# Substitutions in a minibinder against a DpAV4 target

The target was a protein sequence from Diadromus pulchellus ascovirus 4a, listed under the name "Complete DpAV4 genome".

Target sequence: MLTISIDVGIKNYAVLLVENERPVLVVNLNMMPYSAPKLKTELDRIIGDKEVQTVIVERQMVQSHAIYRVASHTEMYFAMAHPSAEYIVCDPKLKDLKGVKGYAARKTKAIECAKKYLQEEGMLDILASIDAHKKKDDMCDAICQWLWFCANRVKKFNVTIK

Starting binder: DRDDRGRDDRDRDRDRRRRREFEPLYAYQRRRSREITERLREKLGEGDAEEARRYLQQLLNLRDFAEELERAQR

The predicted pose of the binder on its target:
């Protein structure tokens, strides 16, 4: 059973696969030139026959027409290929890091948080995948998105106050 | 002429595979399109042109995904 976290883009379409609460793969896909068959082909290749439980994506702004189209297509792909999966659209504001302002600072903080997590968990192969890519922030964003989802799930269950 | 029956059988088999593969997509598209159309009508009634444009674009995006995939299956 997979949980999939996606940072939607065209040149940088980042996908994190998580199996049994452990990251097993992170990739940054180049979808240029973009087409719906290319999206399907790439996601089919990465996911294979594995069962998908949850998909997590970030809500996209309509002003980014091309990326908004890819995000809509991502939703449709999972509805077609993995209809039993829960498809979760995250509000970007819910992922805001405390005390971090501005886009550049959030980007740097996300990279730091993702790498710290991976180092602490000994996931050196995932770290190597990130470091091999020139543009690291997209994959780190996908990882931080999943970490946020986990933390909010646990927080909801652990709301017990004395 | 004598090949017509064979071609028809292959066409029917291809159509059956396509229907099975795409049925979840078509069911989702029909349901989702109704939901989005409802929200589009609400935003037009409220005068929120930006959100109305967003829902309209979403409807177009759902449709063109299915069209692109069907074209590629030939």
């Amino acid at each position: 059973m997979l949980t999939i976290s996606i940072d939607v883009g065209i040149k940088n379409y980042a996908v994190l696969l998580v199996e049994n609460e452990r990251p097993v793969l992170v990739v940054n896909l180049n979808m240029m030139p973009y087409s719906a068959p290319k999206l399907k082909t790439e996601l089919d290749r990465i996911i294979g026959d594995k069962e998908v439980q949850t998909v997590i994506v970030e809500r996209q702004m309509v002003q980014s027409h091309a990326i908004y189209r890819v995000a809509s297509h991502t939703e449709m792909y999972f509805a077609m290929a993995h209809p039993s999966a829960e498809y979760i659209v995250c509000d970007p504001k819910l992922k805001d890091l405390k005390g971090v302002k501005g886009y550049a600072a959030r980007k740097t903080k996300a990279i730091e948080c993702a790498k710290k997590y991976l180092q602490e968990e000994g996931m050196l192969d995932i770290l190597a995948s990130i470091d091999a890519h020139k543009k690291k922030d997209d994959m780190c964003d996908a990882i931080c998105q999943w970490l946020w989802f986990c933390a909010n799930r646990v927080k909801k269950f652990n709301v017990t106050i004395k | 002429d004598r090949d017509d029956r064979g071609r028809d059988d292959r066409d029917r088999d291809r159509d059956r595979r396509r229907r099975r593969e795409f049925e979840p997509l078509y069911a989702y598209q029909r349901r989702r399109s109704r939901e989005i159309t409802e929200r589009l009508r609400e935003k037009l009634g409220e005068g929120d042109a930006e959100e109305a444009r967003r829902y309209l674009q979403q409807l177009l995006n759902l449709r063109d995904f299915a069209e692109e995939l069907e074209r590629a299956q030939r």

All structures and binding outcomes described here were computed, and none was measured.

## Polar contacts along both helices

The first step made R32K/A72I in the starting binder, the initial reference. Binder R32 had formed a salt bridge with target E75, and A72 had rested on target P37. The pair was predicted to be strongly deleterious. No reliable binding geometry emerged, so a poorer salt bridge could not be distinguished from crowding at the proline.

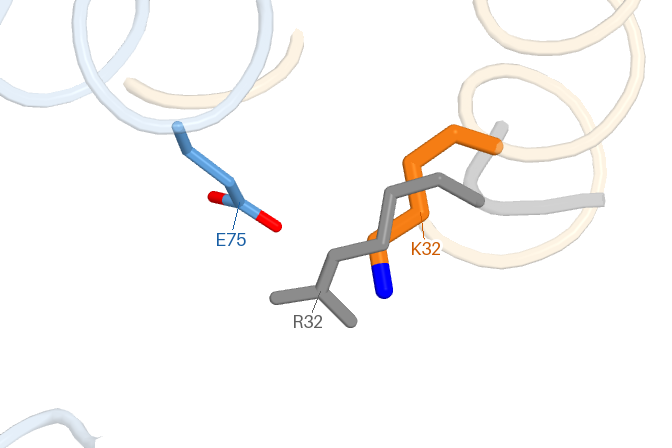
R32K overlaid on the reference pose near target E75, with the old side chain gray, the new one orange and target residues blue. In every panel, a dashed line is a polar contact in that particular model; the text goes by what most predictions agree on, which may be fewer bonds.

Step two combined Q57R/N61F/R71L. Binder Q57 had touched target Y68, N61 had hydrogen-bonded to target S72 and H73, and R71 had lacked a regular partner. Predicted binding diminished sharply, and the binder could not be placed with confidence. Phenylalanine may have fitted the polar site poorly, although its effect was not isolated.

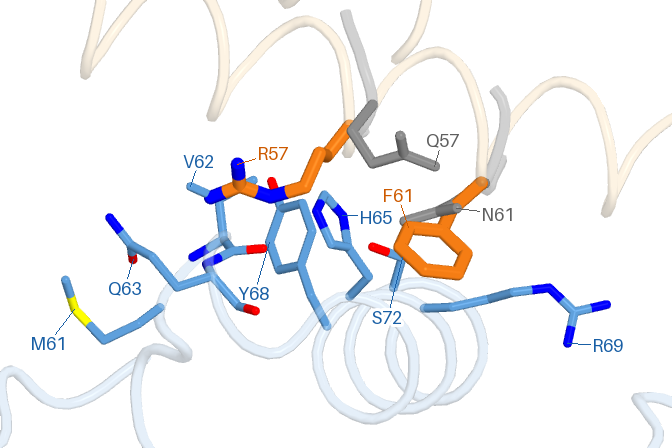
N61F and Q57R overlaid on the reference pose, with target H65, Y68, R69 and S72.

N61E/R63L changed the same asparagine together with binder R63, which had made no lasting contact. This was computed to be highly unfavorable and left the complex ill defined. Nearby target R69 apparently was not enough to make glutamate useful in this combination.

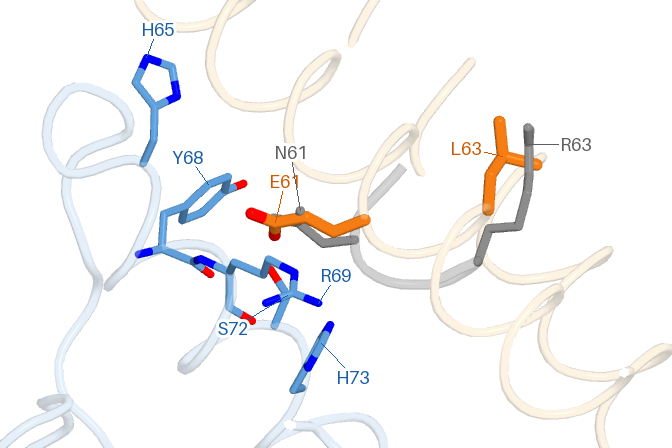
N61E and R63L on the reference pose, with target R69, S72 and H73.

In Q29N/N61E, the glutamate accompanied a shortening of binder Q29, which had lain against target M76. The prediction was strongly deleterious, with no dependable structure. The shared N61E was a plausible cause, since glutamate lacks asparagine's side-chain hydrogen-bond donor.

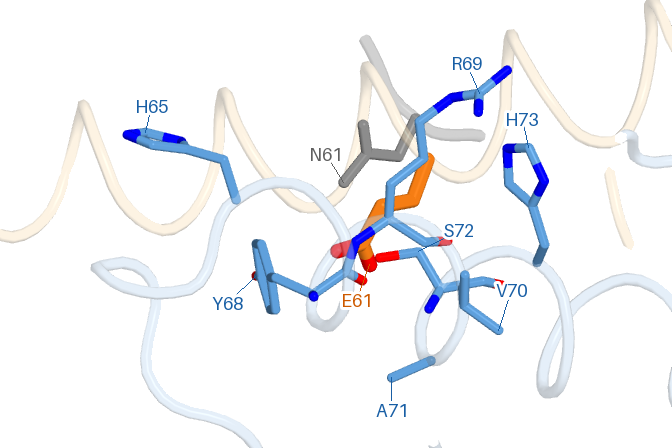
N61E on the reference pose, with target Y68, R69, S72 and H73.

R32T/E68F replaced the binder's salt-bridge partners for target E75 and R69, respectively; binder E68 had also hydrogen-bonded to the backbone of target A36. The substitutions were predicted to diminish binding greatly. New contacts could not be assigned, but losing polar anchors on both helices offered a possible explanation.

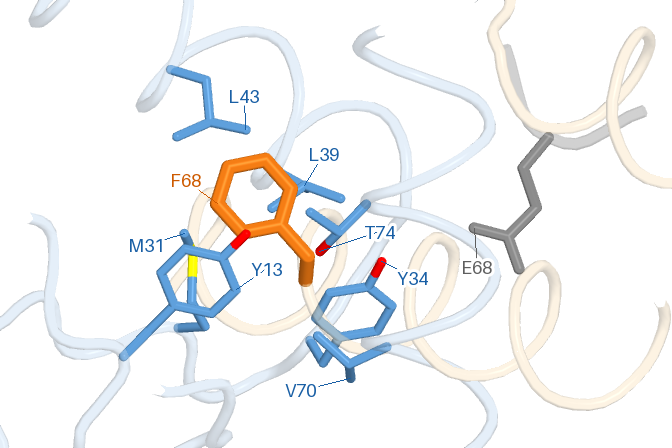
E68F superimposed on the reference pose, with target M31, Y34 and L39.

## The second helix, from target Y68 to A36

Step six introduced only Q58E, where the binder's glutamine had leaned on target Y68. It was predicted to be neutral and was not retained. Glutamate added a hydrogen bond to the tyrosine, perhaps offset by contacts lost elsewhere: binder Q29 with target M76, binder R32 with target E75, and binder R54's backbone hydrogen bond with target Y68.

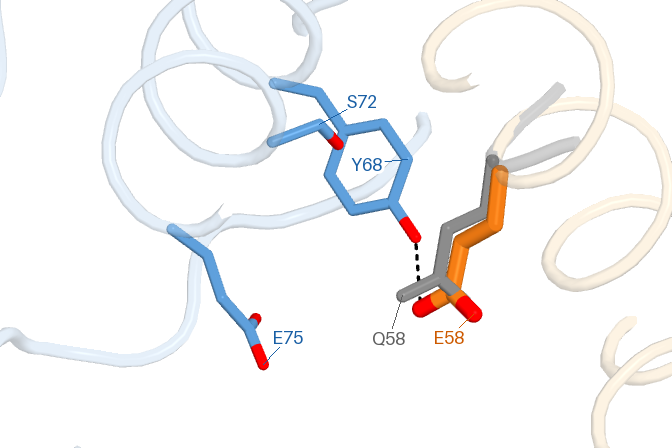
Q58E with target Y68, S72 and E75.

E51P/F65L/E68D followed. Binder E51 had only grazed target R59, F65 had nestled among target A36, H73, M76 and Y77, and E68 had engaged target A36 and R69. The set was computed to be very unfavorable, yielding no trustworthy pose. Proline could have disturbed the helix, while the smaller leucine and aspartate could have fallen short of their partners.

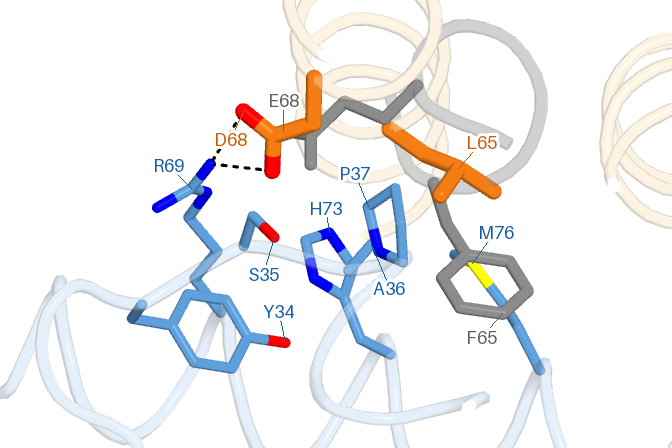
F65L and E68D with target A36, R69, H73 and M76.

R54F replaced a binder arginine that had contacted target R59, V62 and Y68, placing two positive charges close together. The substitution was predicted to boost binding, and the variant became the reference. Phenylalanine kept all these partners and the backbone hydrogen bond to target Y68, suggesting that it relieved repulsion while preserving packing.

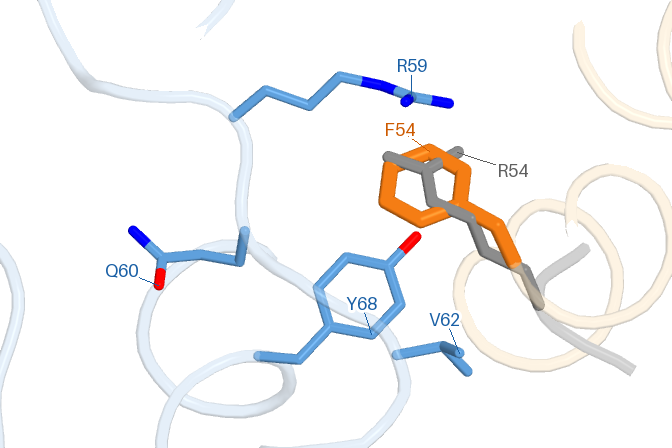
R54F with target R59, V62 and Y68.

## The surface around target K40 and M80

Step nine made P24N/E51M/L69E. Binder P24 had had no persistent partner, E51 had by now formed a salt bridge with target R59, and L69 had touched target A36, P37, K40 and M80. Predicted to be beneficial, all three were carried forward. Binder N24 hydrogen-bonded to the backbone of target M80 and touched P83, M51 met target M61, and E69 kept the leucine's partners except M80. Binder E21 gained a salt bridge with target K40, though near acidic target D44, while binder F54 and L62 lost contact with target R59 and S72, respectively. Closer engagement of the first helix may have helped, but no substitution could be credited alone.

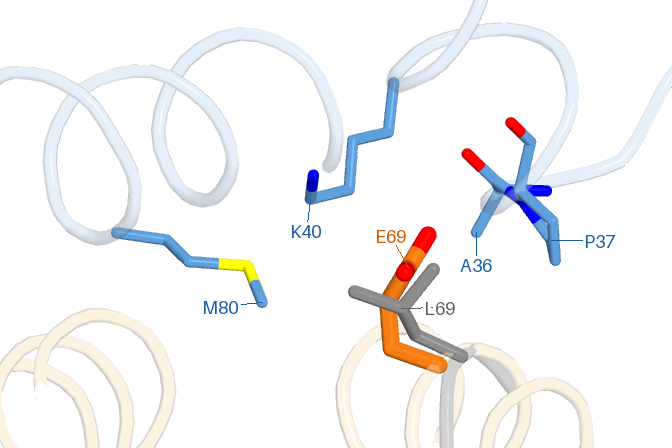
L69E with target A36, P37, K40 and M80.

E21M/N24L/Q57E then altered binder E21 and N24, newly engaged with target K40 and M80, and binder Q57, which had lain against target H65 and Y68. The computed effect was strongly unfavorable, and the binder's placement became uncertain. The hydrophobic replacements probably sacrificed the first helix's new polar bonds.

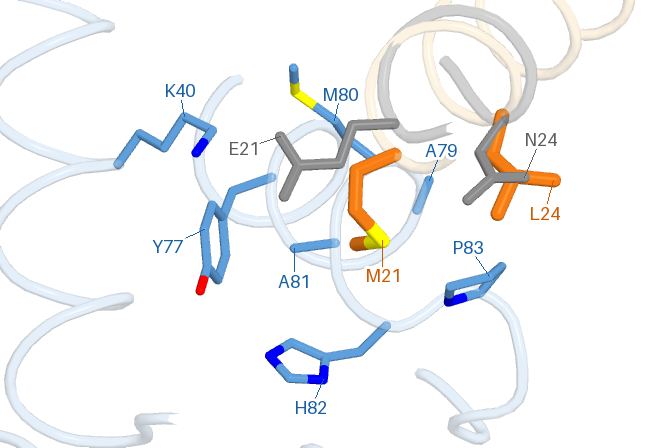
E21M and N24L overlaid on the reference pose, with target K40, M80 and P83.

## The target helix from H65 to H73

D64E/E68R changed two binder acids that had paired with target R69 and hydrogen-bonded to target H73 and A36, respectively. Binding was predicted to diminish markedly, without a credible complex. Repulsion between the new arginine and target R69 was one likely contributor.

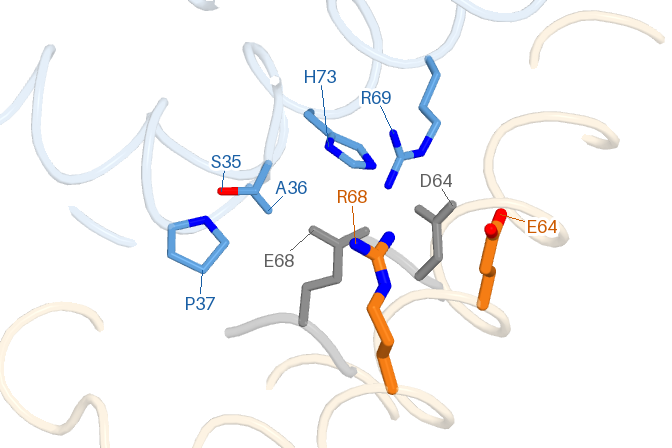
E68R and D64E on the reference pose, with target A36, R69 and H73.

Q57E/D64S revisited the binder glutamine beside target H65 and Y68 and the aspartate bound to target R69 and H73. This pair was computed to be favorable and entered the reference. Binder E57 added a hydrogen bond to target H65, while S64 kept one to target H73 without the salt bridge. Elsewhere, binder R17 paired with target D49, and binder E69 left target A36. The new bonds may have outweighed the losses, and Q57E now seemed a less likely cause of the decline in step ten.

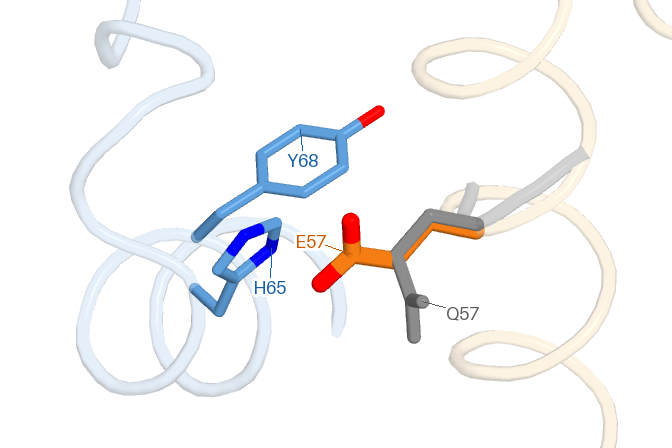
Q57E with target H65 and Y68.

N61S shortened the binder asparagine that had lain against target R69 and S72 and hydrogen-bonded to target S72 and H73. By itself, it was predicted to be severely deleterious, and no reliable pose remained. Because serine is also polar, the site appeared to need the amide's particular reach and bonding geometry, consistent with the phenylalanine and glutamate variants.

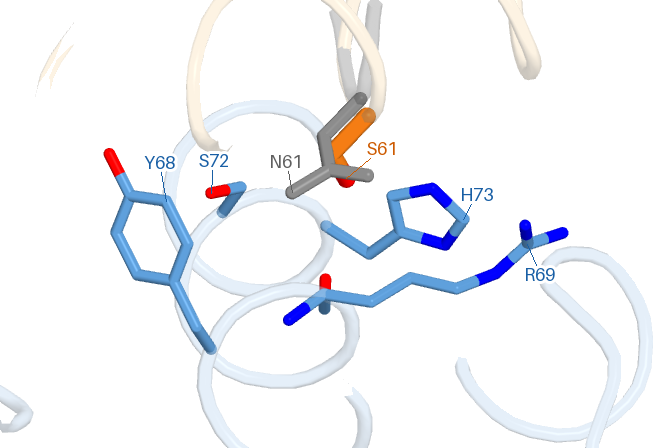
N61S superimposed on the reference pose, with target R69, S72 and H73.

In E57R/Q58R/E69L, binder E57 had engaged target H65 and Y68, Q58 had touched the same tyrosine, and E69 had met target P37 and K40. The combination was computed to be highly unfavorable. The binder shifted, none of the new residues held a steady contact, and its R17, F22 and F54 each lost an interaction. Since leucine had been accommodated at position 69 earlier, the adjacent arginines were the likelier cause.

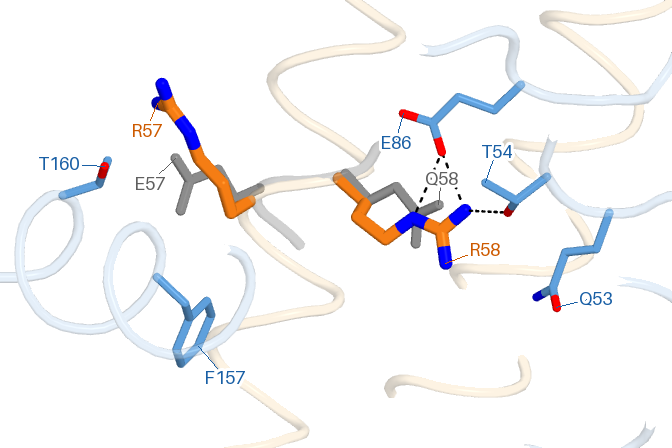
Q58R and E57R, with the old binder overlaid on the new pose and target Q53, T54, E86 and F157 shown.

## The patch around target M76 and Y77

E21T/F65Y changed binder E21, the partner of target K40, and binder F65, which had sat among target A36, H73, M76, Y77 and M80. The pair was predicted to diminish binding steeply and gave no convincing arrangement. Loss of the salt bridge, a hydroxyl in a largely nonpolar site, or both could have been responsible.

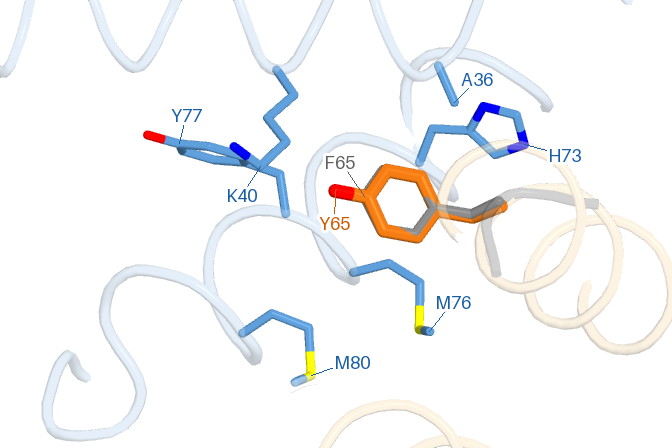
F65Y with target A36, H73, M76, Y77 and M80.

E21D/F54Q/F65A altered those two positions and binder F54, which had rested on target V62 and Y68. The outcome was predicted to be strongly deleterious, with the binding mode unresolved. Removing both rings probably cost hydrophobic packing, and aspartate may have been too short to reach target K40.

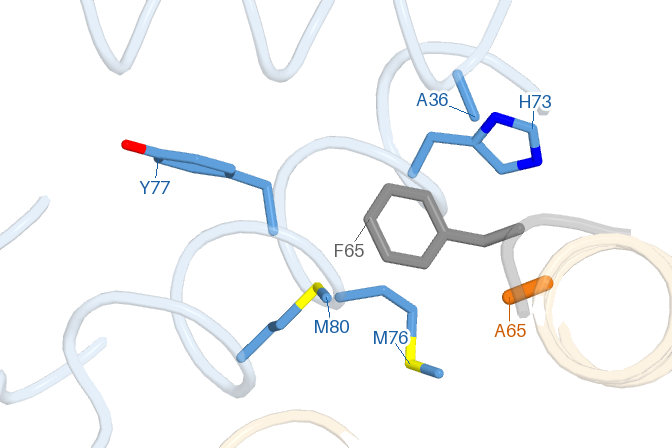
F65A on the reference pose, with target A36, H73, M76, Y77 and M80.

## The complete interface

The best design carried P24N/E51M/R54F/Q57E/D64S/L69E and was predicted to bind far better than the starting binder.

Final binder: DRDDRGRDDRDRDRDRRRRREFENLYAYQRRRSREITERLREKLGEGDAEMARFYLEQLLNLRSFAEEEERAQR

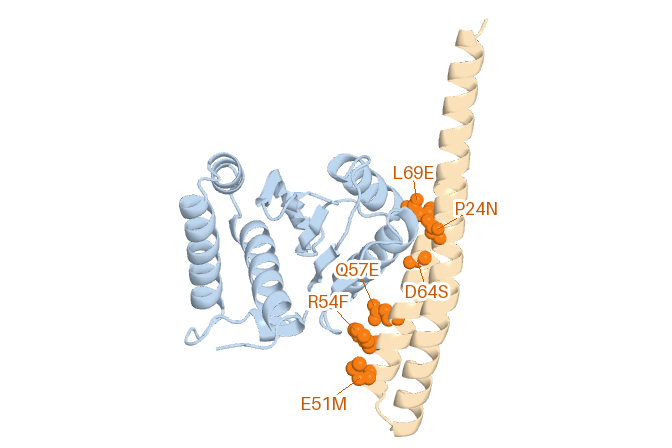
The final complex, with the target pale blue, the binder pale orange and side chains that differ from the start as orange spheres.

The predictions favored a hydrophobic center, with binder L25, Y28, L62 and F65 covering target M76 and its neighbors, although only F65 among these was varied. Single substitutions gave the clearest preferences: asparagine at binder position 61, and phenylalanine over arginine at 54.

Around this center, the favored design paired binder R17, E21 and R32 with target D49, K40 and E75. Hydrogen bonds joined binder N24, E57, S64 and E68 to target M80, H65, H73 and A36, respectively. These polar assignments rested on modelled contacts and combined substitutions, so they were less certain.

The predictions argued most directly against replacing binder N61. More tentatively, they disfavored shrinking or hydroxylating its F65, replacing its E21, R32 or E68, and placing arginine at its positions 57 and 58.